Biochemist: The site we are considering on this thioredoxin domain-containing protein from Alistipes mixes acidic, basic and nonpolar side chains across a helical stretch and a strand. How does a nanobody cover such a surface without stripping water from polar groups and leaving them unpartnered?

The target sequence is MKRLLLLVAAAAFAACGNNPRKTVADRQQDDCVEVLCFYGAKRCATCIAIETGVKEVVETDFAGQVGAGEVYFRIIDIAKPENEALADRYEVTWSALLLNKWRDGKETVTDLTQFAFANARTNPEQFKAELCAEIRKQLGE

The starting nanobody is QLQLVESGGGLVQAGGSMRLSCAASRNIKGYNVGWHRQAPGKQRELVAKIEIDSTDYADSVKGRFTISRDNTKNTVYLQMNSLKVEDTAVYYCAAGVTDDEFEYWGQGTQVTVSS

Predicted complex (target, then binder):
């Protein structure tokens, strides 16, 4: 089973003619894993469970890596205008949980949204254990 | 259990400069960091913050204050220039992993600007 979400680096291209340019966030990071938790205007019980579980994993199992800049954690409200460019870069239009691996200036995005919605509220310990294992896997690559 | 300790506060004349330091008990490179202040009888307000993609300042301090960090020393700084009496407050260092929120706070350091 190959699980491949190829990151196409979002780029603003100048188009010929009068077409408006698409603008996305410009980003560059040293090698790290970003845990990106996006939420929309409505926060359901499952959305809250996802945030709670992710925050616990990051703060409990990865505090050292956060401090060292090897893991970053963001909870991003996509309803705020200042977050529109970031949401556009990762093609997020509603609640999402992404892992974004930076290696040699390139991003590889793993979309965990369905896994999180299936497990975070109903199987929180399994959600946290599998999330932790996935983050460790990406740090080791 | 991240701990933050501010230093560098004190008495300064209006028009003067002062630099606040915030020592973190561990490496904070991946944390959002900021300075807040609370004047007597007022609510605590954001002064400046550094997040992963941005640095932001309150309008009242833009052009006068500069937030910075030295990750090799686990330290956050606030350089305050052209100080005014209305800058008198207790200044708090803060850090967090959540955008627009801060989970860890220092004890505060008093800055008093005299005319």
């Amino acid at each position: 089973m190959k699980r491949l979400l190829l990151l196409v680096a979002a780029a603003a291209f100048a188009a010929c003619g009068n077409n408006p340019r698409k603008t996305v966030a410009d980003r560059q990071q040293d090698d790290c894993v970003e845990v990106l938790c996006f939420y929309g205007a409505k926060r359901c019980a499952t959305c809250i469970a996802i945030e709670t579980g992710v925050k616990e994993v990051v703060e409990t199992d990865f505090a050292g890596q956060v401090g060292a800049g090897e893991v970053y954690f963001r909870i991003i409200d996509i309803a705020k205008p200042e977050n529109e460019a970031l949401a556009d870069r990762y093609e997020v239009t509603w609640s999402a949980l992404l892992l974004n691996k930076w290696r040699d200036g390139k991003e590889t995005v793993t979309d965990l949204t369905q896994f999180a919605f299936a497990n975070a509220r109903t199987n929180p310990e399994q959600f946290k254990a599998e999330l932790c294992a996935e983050i460790r896997k990406q740090l080791g690559e | 259990q991240l701990q933050l300790v501010e230093s560098g506060g004190g008495l300064v004349q209006a028009g003067g400069s002062m630099r606040l330091s915030c020592a973190a008990s561990r490496n904070i490179k991946g944390y959002n960091v900021g300075w807040h202040r609370q004047a007597p009888g007022k609510q605590r307000e954001l002064v400046a913050k550094i997040e992963i993609d941005s640095t932001d300042y309150a309008d009242s301090v833009k052009g006068r204050f500069t937030i910075s960090r030295d990750n090799t020393k686990n330290t956050v700084y606030l350089q305050m220039n052209s100080l005014k009496v209305e800058d008198t407050a207790v200044y708090y260092c803060a850090a967090g992993v959540t955008d627009d929120e801060f989970e860890y706070w220092g004890q505060g350091t008093q800055v008093t600007v005299s005319s």

Structural biologist: We can compare swaps with the parent sequence, meaning the best design so far. All structures and binding effects here are computed, and none has been checked by experiment. Numbering runs sequentially along each chain, without an antibody scheme.

Biochemist: The first trial is V97A, in the binder's CDR3. What happens?

Structural biologist: It is predicted to weaken binding. Val97 rests against the target's helical Glu59, whereas alanine touches target Phe73 instead. Removing two methyl groups probably leaves the space between helix and strand underfilled, and valine stays.

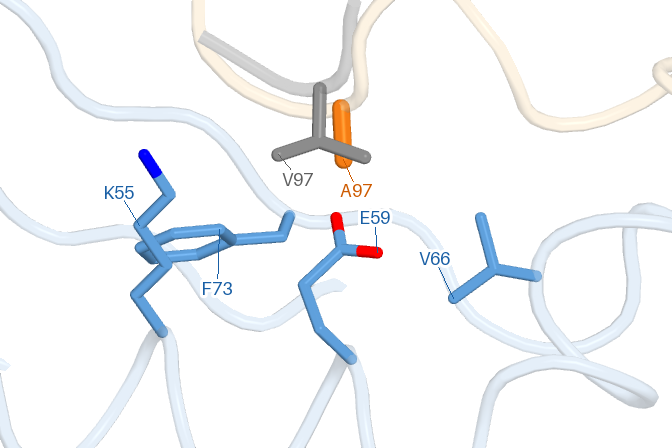
V97A near target Lys55, Glu59, Val66 and Phe73, with the old side chain gray, the new one orange and target residues blue. Dashes in these pictures mark polar contacts in a single prediction; the text follows the consensus of the predictions, so the two can differ.

Biochemist: What about D53E in CDR2?

Structural biologist: That swap is predicted to be neutral. Both acids form salt bridges with target Arg27 and Arg74. The longer glutamate also leans on Arg27, to no evident advantage, so the parent sequence keeps aspartate.

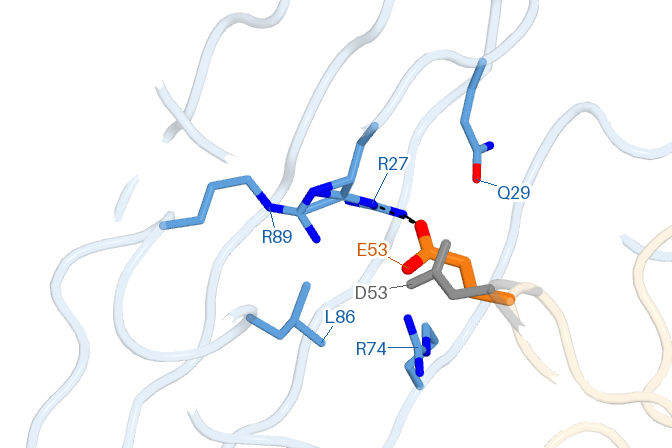
D53E with target residues including Arg27 and Arg74.

Biochemist: And I28Y together with K29Y, in CDR1?

Structural biologist: The pair is predicted to be strongly deleterious and is dropped. Binder Ile28 only grazes target Gly67, but Lys29 bonds to it backbone to backbone, lies against Ala68 and Gly69, and pairs with target Asp30. The variant cannot be placed reliably on the target. Two rings may crowd the loop, though neither can be singled out.

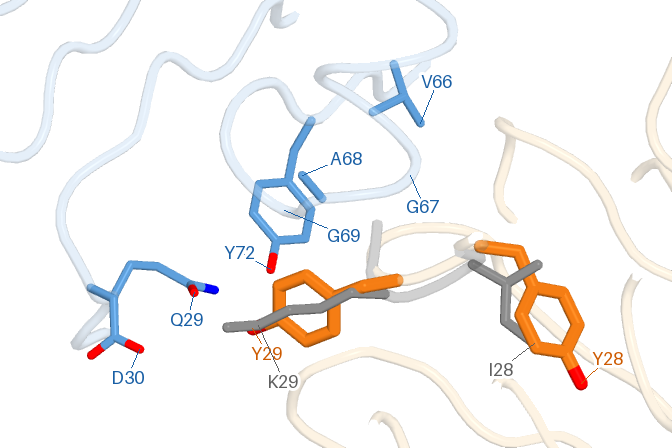
I28Y and K29Y laid onto the earlier design's pose, near target Asp30 and Val66 through Gly69.

Biochemist: How does E51Y in CDR2 fare?

Structural biologist: It is predicted to strengthen binding and joins the parent sequence. The binder's Glu51 has no consistent partner, while tyrosine hydrogen-bonds to the backbone of target Phe73 and lies against Arg74. Engaging that strand apparently outweighs the loss of salt bridges from binder Asp53 to target Arg74 and binder Asp100 to target Lys80.

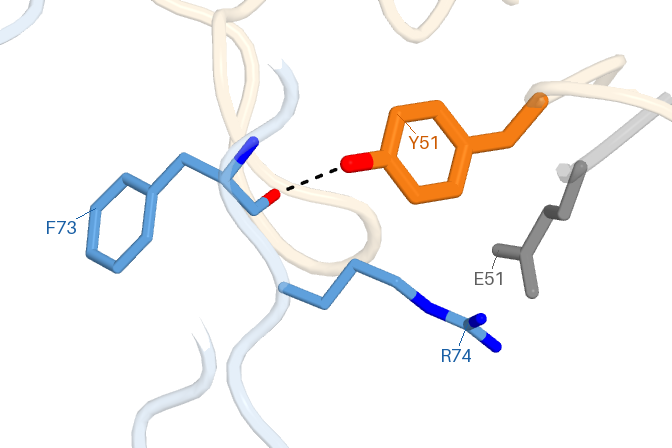
E51Y beside target Phe73 and Arg74.

Biochemist: The next trial combines Y51V with E101D in CDR3.

Structural biologist: Together they are predicted to weaken binding, so neither is kept. Valine loses the tyrosine's contacts with target Phe73 and Arg74. Binder Asp101 preserves the salt bridge to target Lys55 and no longer sits close to the target's own Glu51. The lost strand contacts seem the likelier cause, although this trial doesn't separate the swaps.

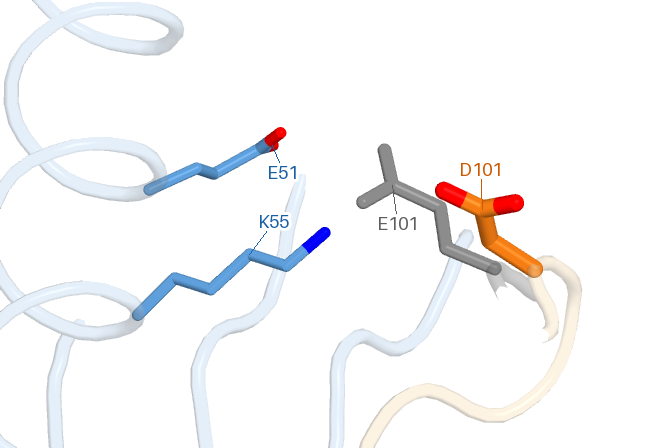
E101D with target Glu51 and Lys55.

Biochemist: Does N27S in CDR1 change anything?

Structural biologist: Binding is predicted to stay about the same. Serine, like asparagine, touches target Gly67 and hydrogen-bonds to its backbone, so either small polar residue seems adequate. Asn27 remains.

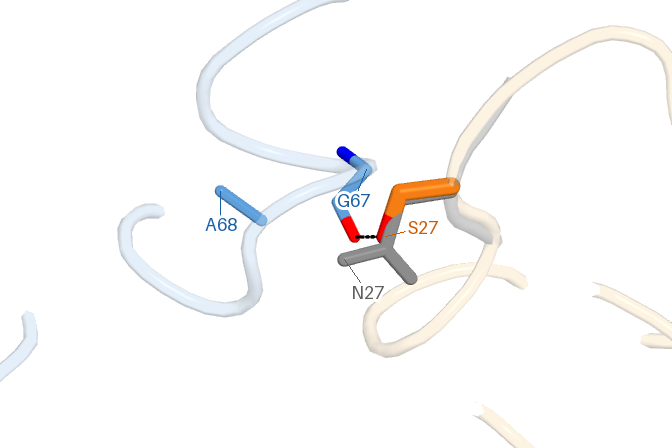
N27S beside target Gly67 and Ala68.

Biochemist: Back in CDR3, what does V97L do?

Structural biologist: It is predicted to be neutral, and valine stays. In this parent sequence, Val97 contacts target Val58 and Glu59. Leucine also reaches Val66, but binder Glu103 loses its packing and salt bridge with target Lys55. The gain and loss may cancel.

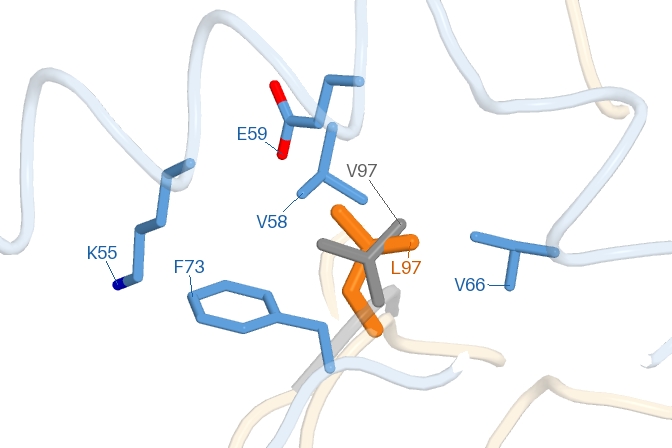
V97L among target Lys55, Val58, Glu59, Val66 and Phe73.

Biochemist: And E103S, in the same loop?

Structural biologist: This swap is predicted to be beneficial and is carried forward. Glu103 forms a salt bridge with target Lys55 but also puts its negative charge near target Glu59. Serine hydrogen-bonds to both. An uncharged hydroxyl can donate and accept, which probably suits these oppositely charged neighbors while removing the repulsion.

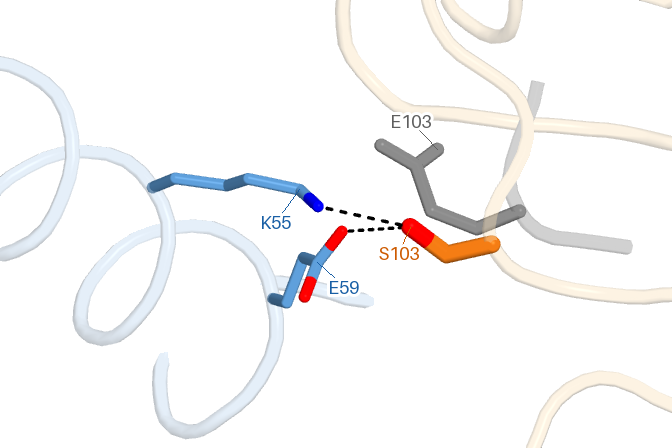
E103S with target Lys55 and Glu59.

Biochemist: What comes of K29N in CDR1 with V97I in CDR3?

Structural biologist: They are predicted to weaken binding greatly, and the parent sequence stands. There, Lys29 lies along target Gly67 through Gly69, and Val97 meets target Val58 and Glu59. The variant has no trustworthy bound arrangement, so contacts cannot tell us which swap is responsible.

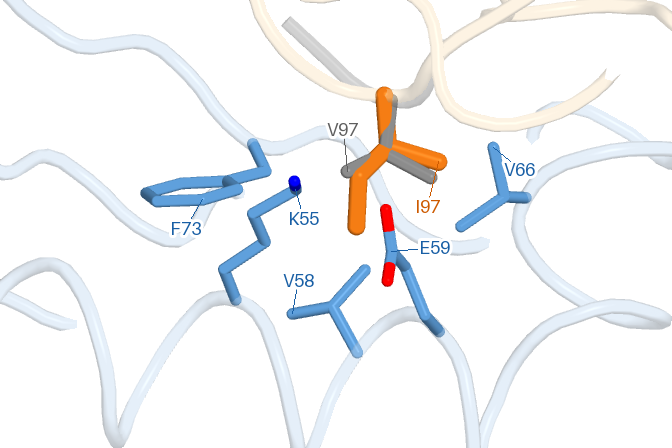
V97I laid onto the earlier design's pose, near target Val58, Glu59, Val66 and Phe73.

Biochemist: How about R26I in CDR1 together with E101D?

Structural biologist: The combination is predicted to strengthen binding, and both swaps enter the parent sequence. Arg26 only brushes target Ala63 and Gly64, whereas isoleucine settles against Ala63, a plausible nonpolar match. Asp101 keeps the salt bridge to target Lys55, though it loses its packing there and sits near Glu59. Binder Thr98 also gains a hydrogen bond to the backbone of target Phe73. Neither swap is tested alone, so the credit belongs to the pair.

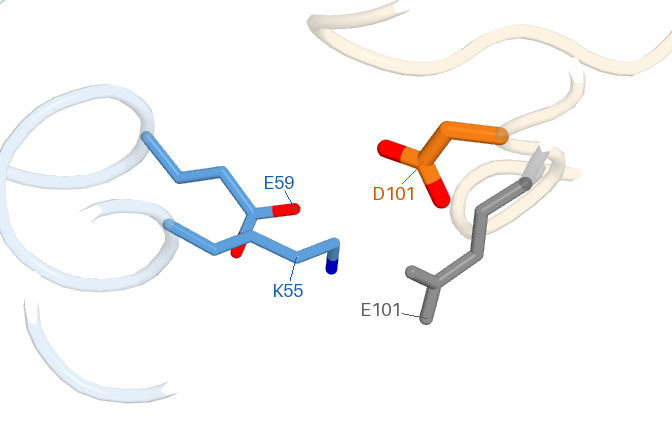
E101D near target Lys55 and Glu59.

Biochemist: What is the outcome for Y31R in CDR1?

Structural biologist: It is predicted to be strongly deleterious, so tyrosine stays. Tyr31 covers target Val66 and Gly67 and hydrogen-bonds to the backbone of Ala63. With arginine, the binder's placement becomes uncertain. A flexible, charged chain presumably cannot replace a flat ring tipped with a hydroxyl.

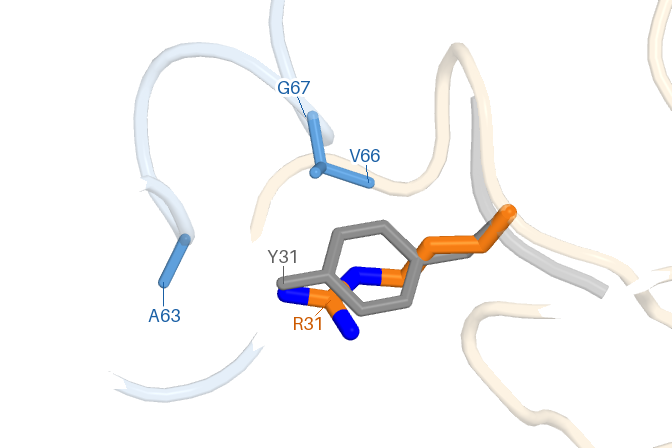
Y31R with target Ala63, Val66 and Gly67.

Biochemist: And S103I in CDR3?

Structural biologist: That is predicted to weaken binding sharply, and serine is retained. Its hydrogen bond to target Lys55 gives way to a nonpolar side chain against Glu59, and binder Thr98 loses its bond to the target's Phe73 backbone. Isoleucine probably shields charged groups from water without offering them a partner.

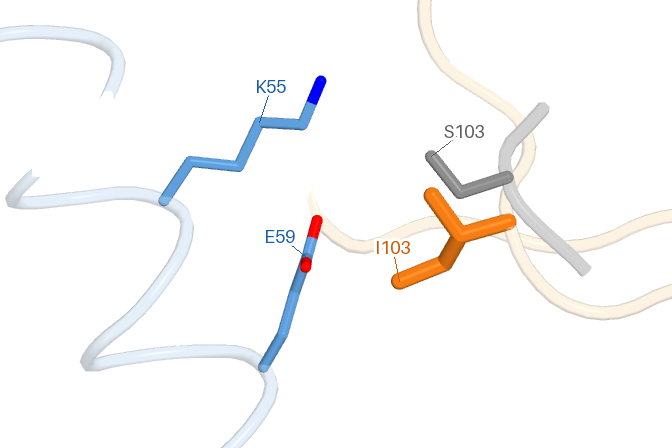
S103I beside target Lys55 and Glu59.

Biochemist: Another trial pairs K29T with V97I. How does it compare?

Structural biologist: It is predicted to be highly deleterious and is set aside. Thr29 keeps the backbone bond to target Gly67, and binder Gly30 gains one, but the packing against Ala68 and Gly69 disappears. Ile97 adds target Lys55, Val66 and Phe73 to valine's contacts, yet binder Tyr51 and Thr98 both lose their bonds to the Phe73 backbone. The extra packing may come at the cost of alignment with the strand, though either swap could be responsible.

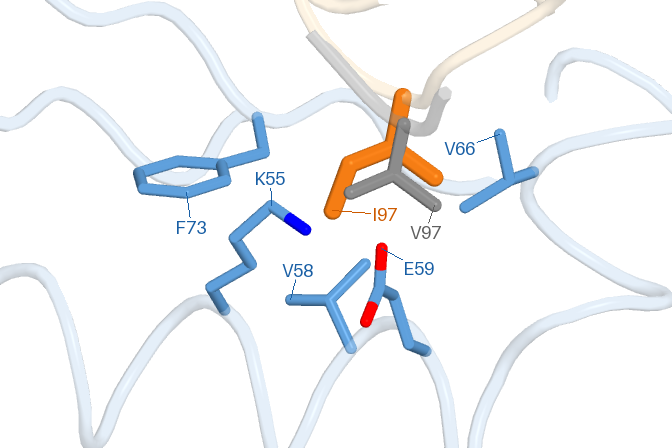
V97I among target Lys55, Val58, Glu59, Val66 and Phe73.

Biochemist: What about K29R alone?

Structural biologist: It is predicted to be neutral, so lysine stays. Arginine preserves the backbone bond to target Gly67 and the packing against Ala68 and Gly69, and adds a salt bridge to target Asp30. A long side chain lying over this surface may matter more than the charge pair.

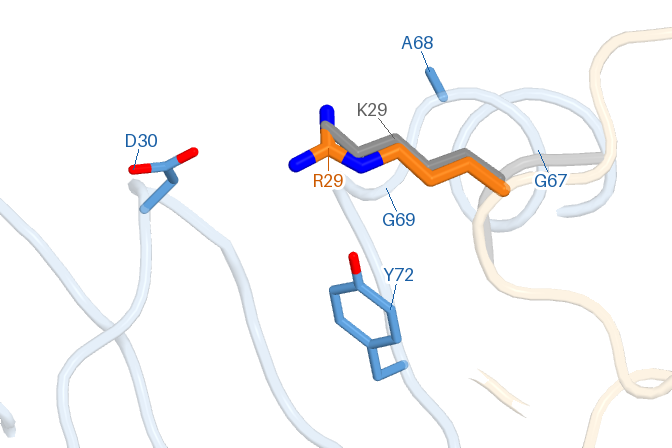
K29R with target Asp30, Gly67, Ala68, Gly69 and Tyr72.

Biochemist: And N27F in CDR1 with T98L in CDR3?

Structural biologist: These are predicted to weaken binding and are not kept. Phe27 still touches target Gly67, and Leu98 adds target Lys55 and Arg74 to threonine's contacts with Phe73 and Ile75. However, the hydrogen bonds these positions make to the Gly67 and Phe73 backbones are gone. Nonpolar bulk seems a poor substitute, though each swap's share is unknown.

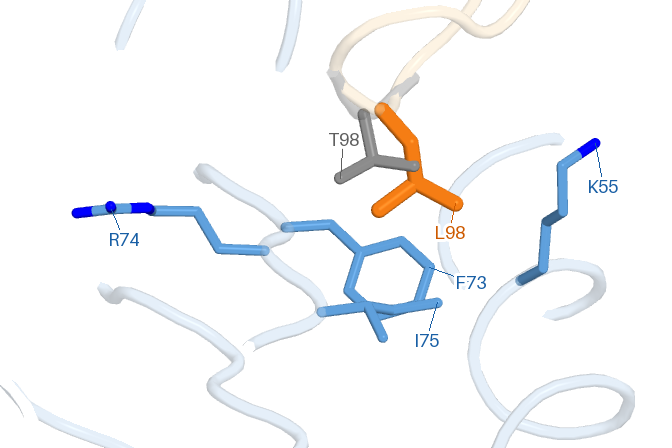
T98L near target Lys55, Phe73, Arg74 and Ile75.

Biochemist: What does N32V in CDR1 do?

Structural biologist: It is predicted to leave binding essentially unchanged. Neither residue has a lasting contact with the target. Binder Asp101 picks up some packing against target Lys55 without apparent benefit, and Asn32 remains.

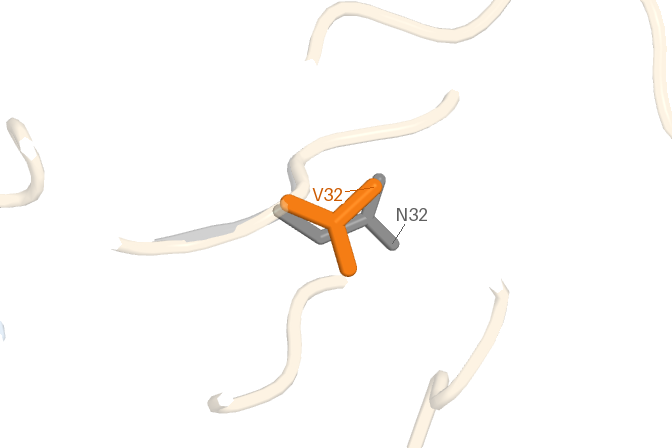
N32V, with no target residue close enough to be drawn.

Biochemist: And I28K, also in CDR1?

Structural biologist: It is predicted to be deleterious, so isoleucine stays. Both residues only skim target Gly67, but with lysine the neighboring binder Asn27 loses its hydrogen bond to that backbone. Ile28 may therefore help by supporting the loop's shape.

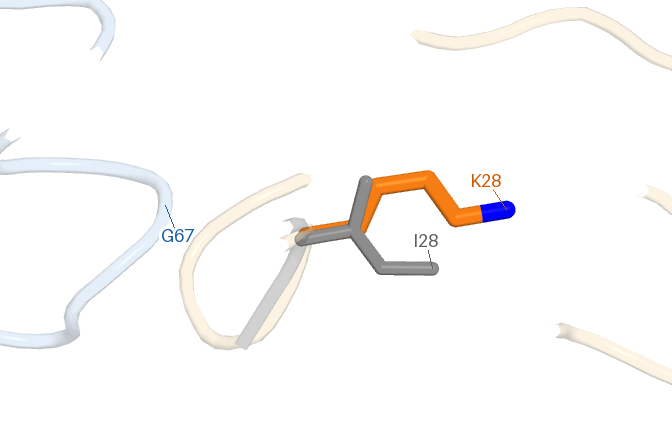
I28K near target Gly67.

Biochemist: Which design comes out best overall?

Structural biologist: The one carrying R26I, E51Y, E101D and E103S. It is predicted to bind far more strongly than the starting nanobody, and its interface is modeled with confidence.

Its sequence is QLQLVESGGGLVQAGGSMRLSCAASINIKGYNVGWHRQAPGKQRELVAKIYIDSTDYADSVKGRFTISRDNTKNTVYLQMNSLKVEDTAVYYCAAGVTDDDFSYWGQGTQVTVSS

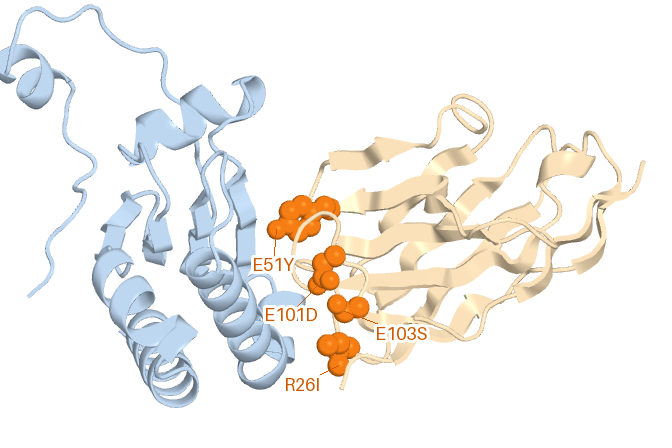
The whole final complex, with the target pale blue, the binder pale orange and the side chains changed by R26I, E51Y, E101D and E103S as orange spheres.

Biochemist: So what does this target want from a binder?

Structural biologist: The predictions favor hydrogen bonds to its exposed backbone, with well-fitted packing around them. In CDR1, the backbones of Lys29 and Gly30 pair with target Gly67 and Val66, while Asn27 and Tyr31 bond to Gly67 and Ala63. The loop appears to suit a small polar residue at 27, a long side chain at 29 and tyrosine at 31, with Ile26 against target Ala63 and Ile28 perhaps supporting from behind. Along the target strand, binder Tyr51 and Thr98, both hydroxyl-bearing, bond to the Phe73 backbone, and binder Ile52 rests on Tyr72.

Against the target helix, the predictions favor valine or leucine at binder position 97, an acid at 101 to pair with target Lys55, and a small, uncharged polar residue at 103, where Lys55 and Glu59 lie close together. They disfavor alanine at 97, isoleucine at 103, lysine at 28 and arginine at 31. The paired swaps also caution against losing the packing at 29, or giving up hydrogen bonds to the target's backbone in exchange for extra nonpolar contact.